Side-chain replacements in a minibinder against a phage-related protein

The target was a phage-related protein from Pseudomonadota.

Target sequence: MSNAPKITINSAVETRTVTTSKGLPKAIYSQRATLETEAMRIQIEVECDGPDKGYPVGTVKEWDLVTDLVPGRFGVELARRMTLVDPQAGKAPQRQAA

Starting binder sequence: SNIRLRKALALLEQSLRLYKEGKSEKGAKYAFVGVYLLYGSENKKIAREIKRIVGKLEDVSLEEMRKNAEKLVKILRKALNQ

All structures and effects on binding described here were computed, not measured, and each outcome reflects how a prediction judged the interface.

The first step put asparagine in place of the binder's Leu57, and the variant came out ahead in the prediction. The leucine, in a loop, had made no consistent contact with the target, and the asparagine only grazed the target's Arg41. Elsewhere, the binder's Gln14 lost its hold on target Phe74 and the Val76 backbone, so the contacts did not explain the gain. This variant became the parent sequence, on which further replacements were made.

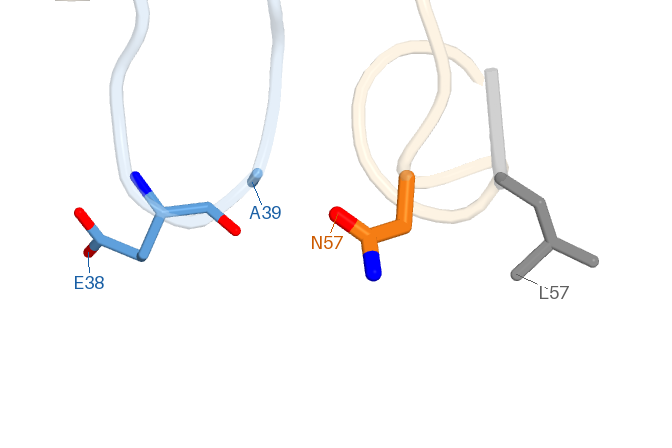
Asparagine (orange) in place of Leu57 (gray), with the old binder laid onto the new pose and target Glu38 and Ala39 in blue. In every panel, a dashed line is a polar contact in that particular model; the discussion ignores those that don't recur across predictions.

Proline in place of Tyr30, in the binder's second helix, came out level with the parent sequence. The tyrosine had rested against target Glu77 and Leu78 and hydrogen-bonded to the Leu78 backbone, whereas proline kept only the Leu78 packing. New contacts may have compensated, since binder Gln14 now bonded to that backbone and binder Lys26 formed a salt bridge with target Glu47. Tyr30 was retained.

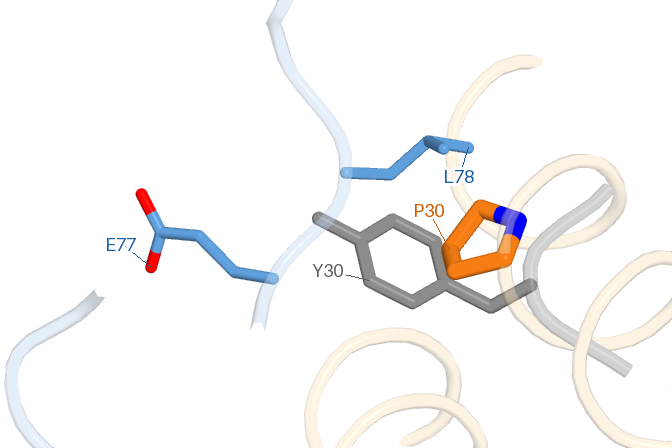
Proline in place of Tyr30, with target Glu77 and Leu78.

With leucine in place of Phe32, also in the second helix, the design fell behind in the prediction and was set aside. The ring had spanned target Pro5, Leu35, Glu36, Thr37, Met40 and Ile42. Leucine suited this largely nonpolar patch chemically but no longer reached Pro5 or Glu36, and binder Met65 came away from target Ile42. Those losses accompanied the setback without establishing its cause.

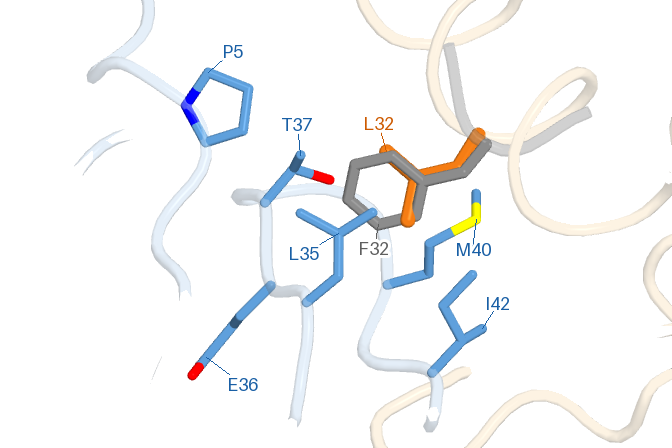
Leucine in place of Phe32, with target Pro5, Leu35, Glu36, Thr37, Met40 and Ile42.

Leucine in place of the binder's Val60 left the prediction essentially unchanged. This loop residue made a main-chain hydrogen bond to the backbone of target Arg41, which survived the replacement. The longer side chain also reached target Met40, to no evident benefit, and the parent sequence kept its valine.

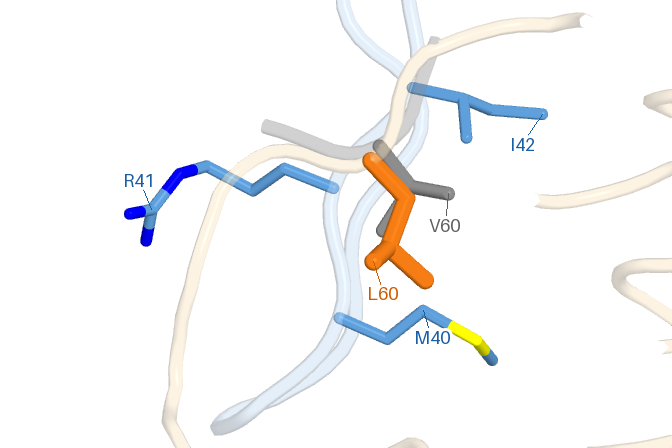
Leucine in place of Val60, with target Met40, Arg41 and Ile42.

The next step, aspartate in place of Val33 in the second helix, came out far behind. The valine had nestled against target Trp63, Leu65 and Leu78, and with aspartate the binder could no longer be placed reliably on the target. The likely reason was the cost of stripping water from a carboxylate among hydrophobic side chains that offered no countercharge. The replacement was dropped.

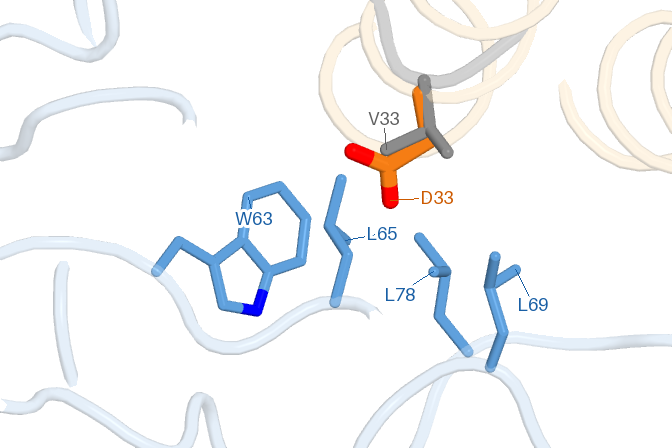
Aspartate in place of Val33, laid onto the earlier design's pose, with target Trp63, Leu65, Leu69 and Leu78.

Alanine in place of Val60 finished about even with the parent sequence and was not adopted. The loop's backbone hydrogen bond to target Arg41 persisted with only a methyl group for a side chain. Together with the leucine result, this suggested that the position contributed mainly through its main chain.

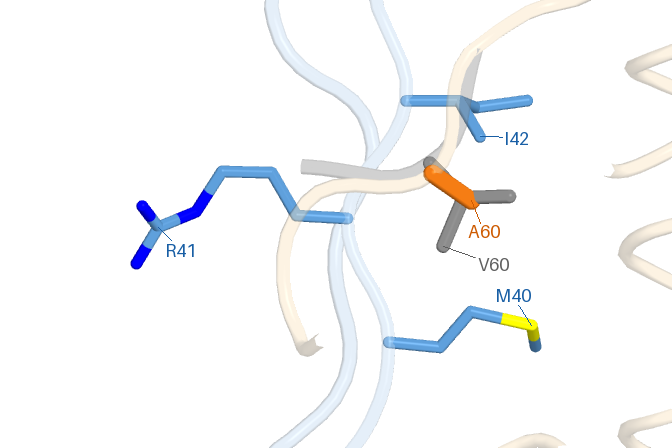
Alanine in place of Val60, with target Met40, Arg41 and Ile42.

Lysine in place of Glu25, in the binder's second helix, made no appreciable difference to the prediction. The glutamate had lain against target Ile44 and Glu45 and hydrogen-bonded to the Glu45 backbone, at the price of bringing two negative charges together. Lysine turned that pairing into a salt bridge but gave up the hydrogen bond and its own contact with Ile44. The gains and losses may have cancelled, and Glu25 stayed.

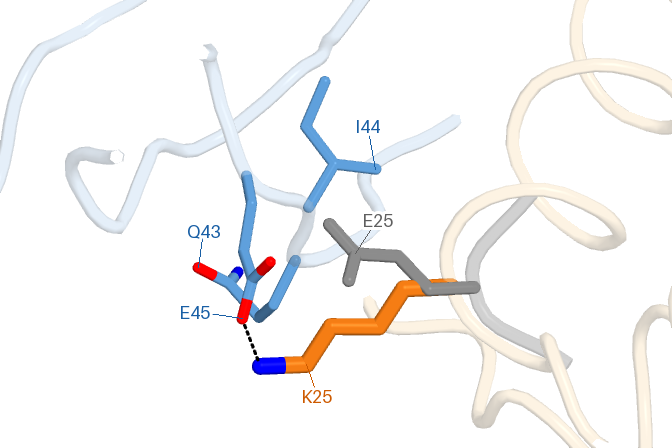
Lysine in place of Glu25, with target Gln43, Ile44 and Glu45.

When histidine was tried in place of Glu25, the design again came out level. Histidine, which is mostly neutral, preserved the packing against target Ile44 and Glu45, while both the like-charge pairing and the backbone hydrogen bond disappeared. Several other binder contacts shifted around target Thr37, Ala39, Met40 and Ile42. Charge at this binder position did not appear decisive, and the parent sequence stood.

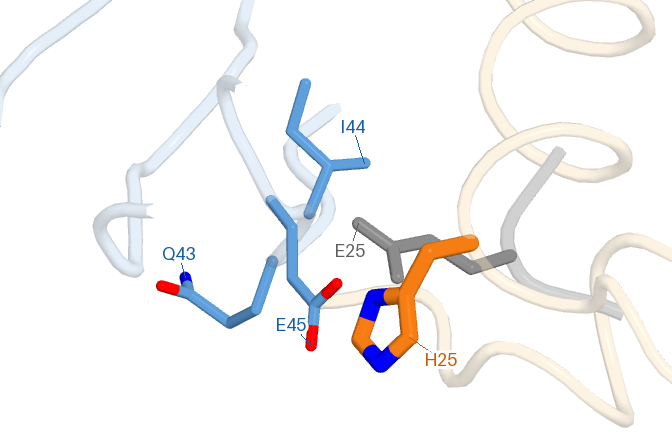
Histidine in place of Glu25, with target Gln43, Ile44 and Glu45.

In the binder's first helix, tryptophan in place of Lys7 came out neither ahead nor behind. The lysine had leaned on target Val76, and the much larger indole did the same without finding another partner. The extra nonpolar surface apparently went unused, and the replacement was not carried forward.

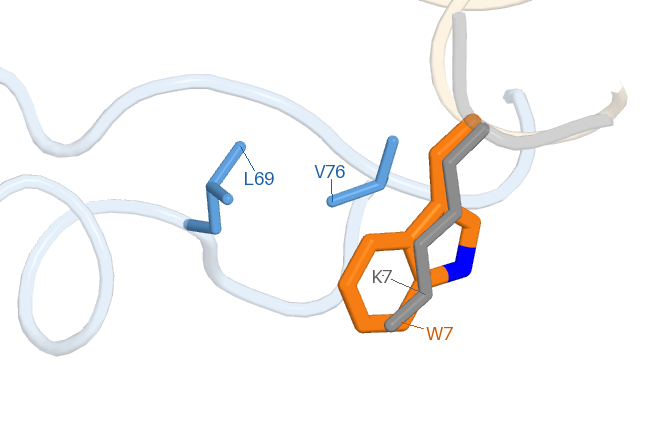
Tryptophan in place of Lys7, with target Leu69 and Val76.

Isoleucine in place of Lys29, in the second helix, moved the design ahead in the prediction. The lysine had lain among target Trp63, Leu78 and Met82, hydrophobic company for a charged side chain. Isoleucine kept Trp63 and Met82 and exchanged Leu78 for Ile44. A compact, branched hydrocarbon probably matched this surface better, with no amino group to keep solvated. The parent sequence now carried both Ile29 and Asn57.

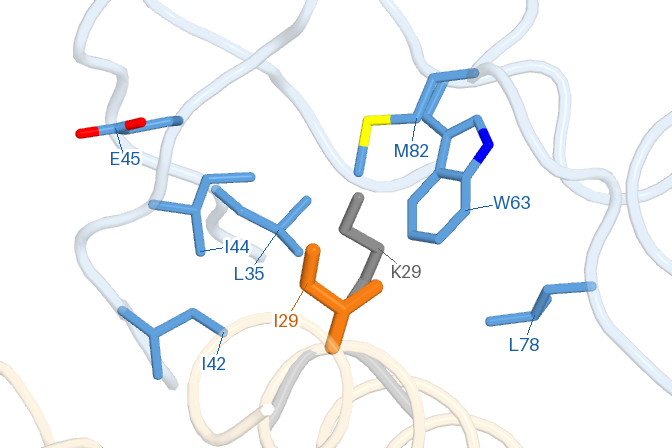
Isoleucine in place of Lys29, with target Leu35, Ile42, Ile44, Glu45, Trp63, Leu78 and Met82.

At the neighbouring binder position, tryptophan in place of Ala28 came out far behind and was discarded. The alanine had just brushed target Ile42, and the tryptophan made fuller contact with it, but binder Glu25 lost its interactions with target Ile44 and Glu45. Since the Glu25 hydrogen bond had been dispensable earlier, its loss alone seemed an insufficient explanation. More plausibly, the bulky ring kept this part of the helix from seating against the target's strand.

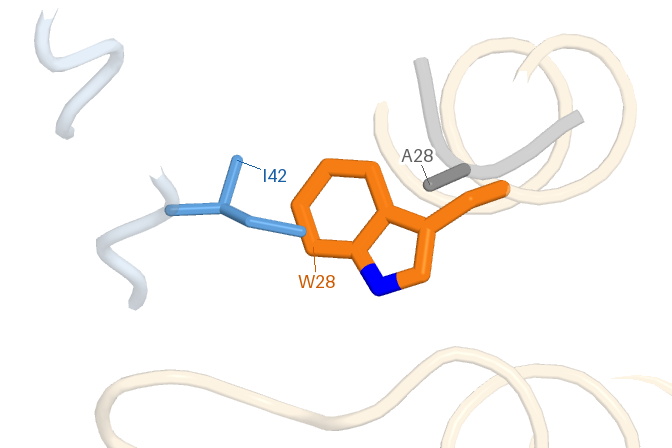
Tryptophan in place of Ala28, with target Ile42.

Asparagine in place of Val60 left the design on a par with the parent sequence. The loop kept its main-chain bond to target Arg41, and the new amide added a hydrogen bond to the backbone of that same residue. Such a bond may merely have replaced one with water, bringing little net gain. Valine remained.

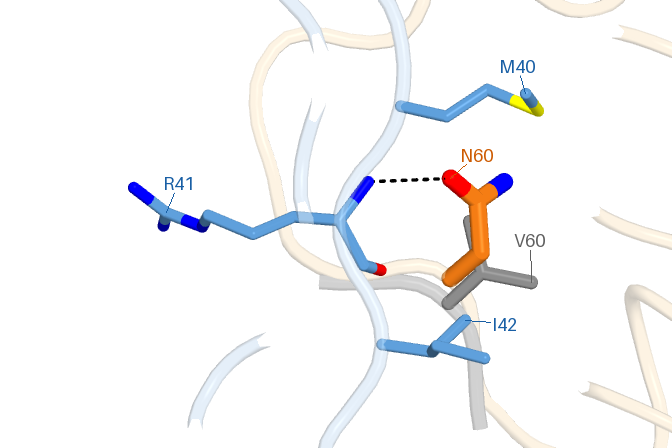
Asparagine in place of Val60, with target Met40, Arg41 and Ile42.

The following step placed phenylalanine instead of Tyr39 in a binder loop, and the prediction held steady. The tyrosine had both contacted and hydrogen-bonded to target Thr37. Without the hydroxyl, the ring only skimmed target Ser2, Thr37 and Met40, so the bond seemed to have contributed little. The parent sequence kept Tyr39.

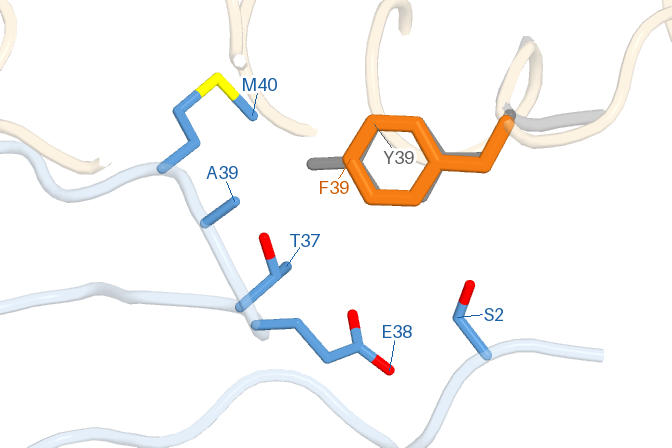
Phenylalanine in place of Tyr39, with target Ser2, Thr37, Glu38, Ala39 and Met40.

Glutamate in place of the binder's Asp59 came out about even and was not kept. From its loop, the aspartate had formed a salt bridge with target Arg41 and a hydrogen bond with target Gln43. Longer by a methylene, glutamate lost the salt bridge but settled against Gln43 while still bonding to it. That ion pair therefore did not look essential.

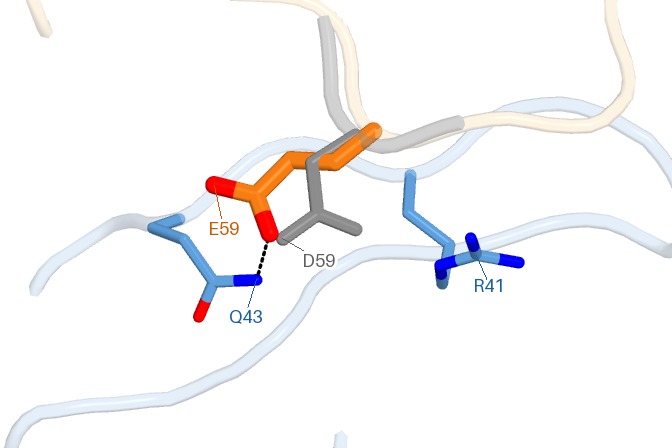
Glutamate in place of Asp59, with target Arg41 and Gln43.

With tryptophan in place of Tyr36, in the second helix, the design stayed level in the prediction. The tyrosine had hydrogen-bonded to the target's backbone at Ser2 and Asn3 while its ring met Pro5, Thr37 and Leu65. Tryptophan, likewise an aromatic hydrogen-bond donor, preserved the Asn3 bond and the Pro5 and Leu65 contacts, which was apparently enough. Tyr36 was left as it was.

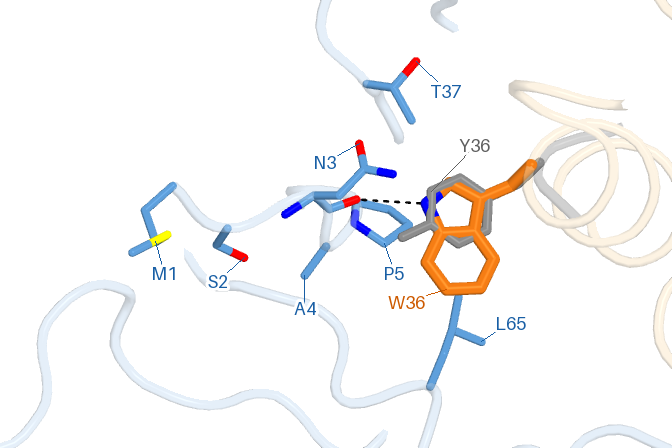
Tryptophan in place of Tyr36, with target Met1, Ser2, Asn3, Ala4, Pro5, Thr37 and Leu65.

Phenylalanine in place of Val33 put the design far behind the parent sequence. The ring retained the valine's contacts with target Trp63, Leu65 and Leu78 and extended to Pro5 and Leu35, so lost packing could not account for the result. The site probably had room for a small hydrophobic group and took a large one only with strain. The variant was rejected.

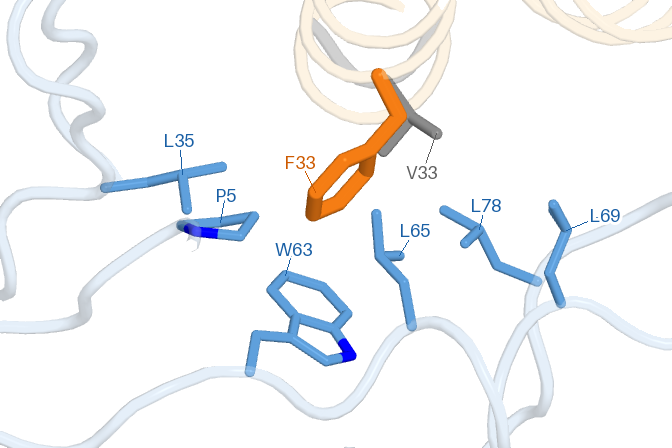
Phenylalanine in place of Val33, with target Pro5, Leu35, Trp63, Leu65, Leu69 and Leu78.

Valine in place of Phe32 came out roughly level. It held target Leu35, Met40 and Ile42 but gave up Pro5, Glu36 and Thr37, more than leucine had lost, so reduced coverage alone could not explain leucine's earlier setback. A new backbone hydrogen bond from binder Glu58 to target Arg41 and a contact between binder Tyr39 and target Glu38 may have compensated. The parent sequence had also gained Ile29 since then, which complicated the comparison. Phe32 was retained.

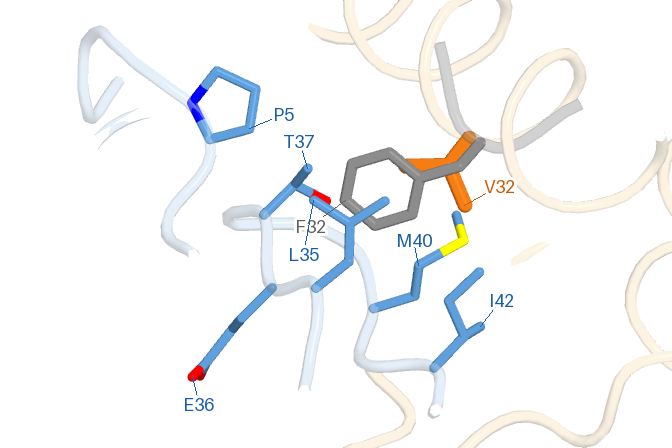
Valine in place of Phe32, with target Pro5, Leu35, Glu36, Thr37, Met40 and Ile42.

Aspartate in place of Val33, this time in the parent sequence carrying Ile29, again came out far behind and was dropped. Where valine had fitted against target Trp63, Leu65 and Leu78, aspartate left the binder without a dependable predicted position, reinforcing the inference that this patch resisted a buried negative charge.

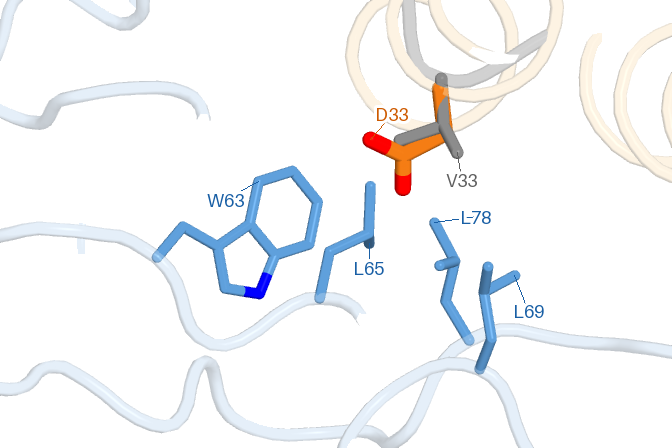
Aspartate in place of Val33, laid onto the earlier design's pose, with target Trp63, Leu65, Leu69 and Leu78.

The best design overall had isoleucine in place of Lys29 and asparagine in place of Leu57. It came out ahead of the starting binder in the prediction, and its interface was modelled with confidence.

Final binder sequence: SNIRLRKALALLEQSLRLYKEGKSEKGAIYAFVGVYLLYGSENKKIAREIKRIVGKNEDVSLEEMRKNAEKLVKILRKALNQ

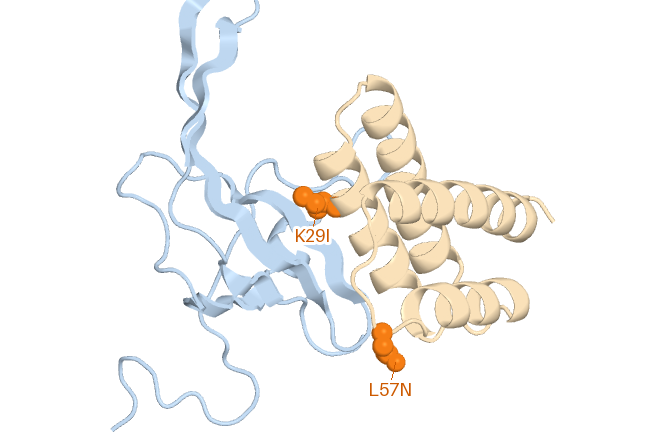
The final complex, with the target pale blue, the binder pale orange and the changed side chains, Ile29 and Asn57, as orange spheres.

Taken together, the predictions favored a binder whose second helix laid a closely fitted hydrophobic face on the target. Binder position 29 did better with isoleucine than lysine, against target Ile44, Trp63 and Met82, and position 33 called for a small nonpolar residue, valine, against target Trp63, Leu65 and Leu78. Phenylalanine at position 32 covered the target's strands around Leu35, Met40 and Ile42, although valine was tolerated where leucine had fallen behind. Position 36 accepted either tyrosine or tryptophan, both able to bond to the target's N-terminal backbone.

Around that face, binder positions 7, 25, 30, 39 and 59 tolerated the replacements tried, and position 60 kept its backbone bond to target Arg41 with every side chain tested. Asparagine was favored over leucine at position 57, for reasons that remained unclear. What the predictions most strongly disfavored was a negative charge or a large ring at position 33, and the bulk of tryptophan at position 28.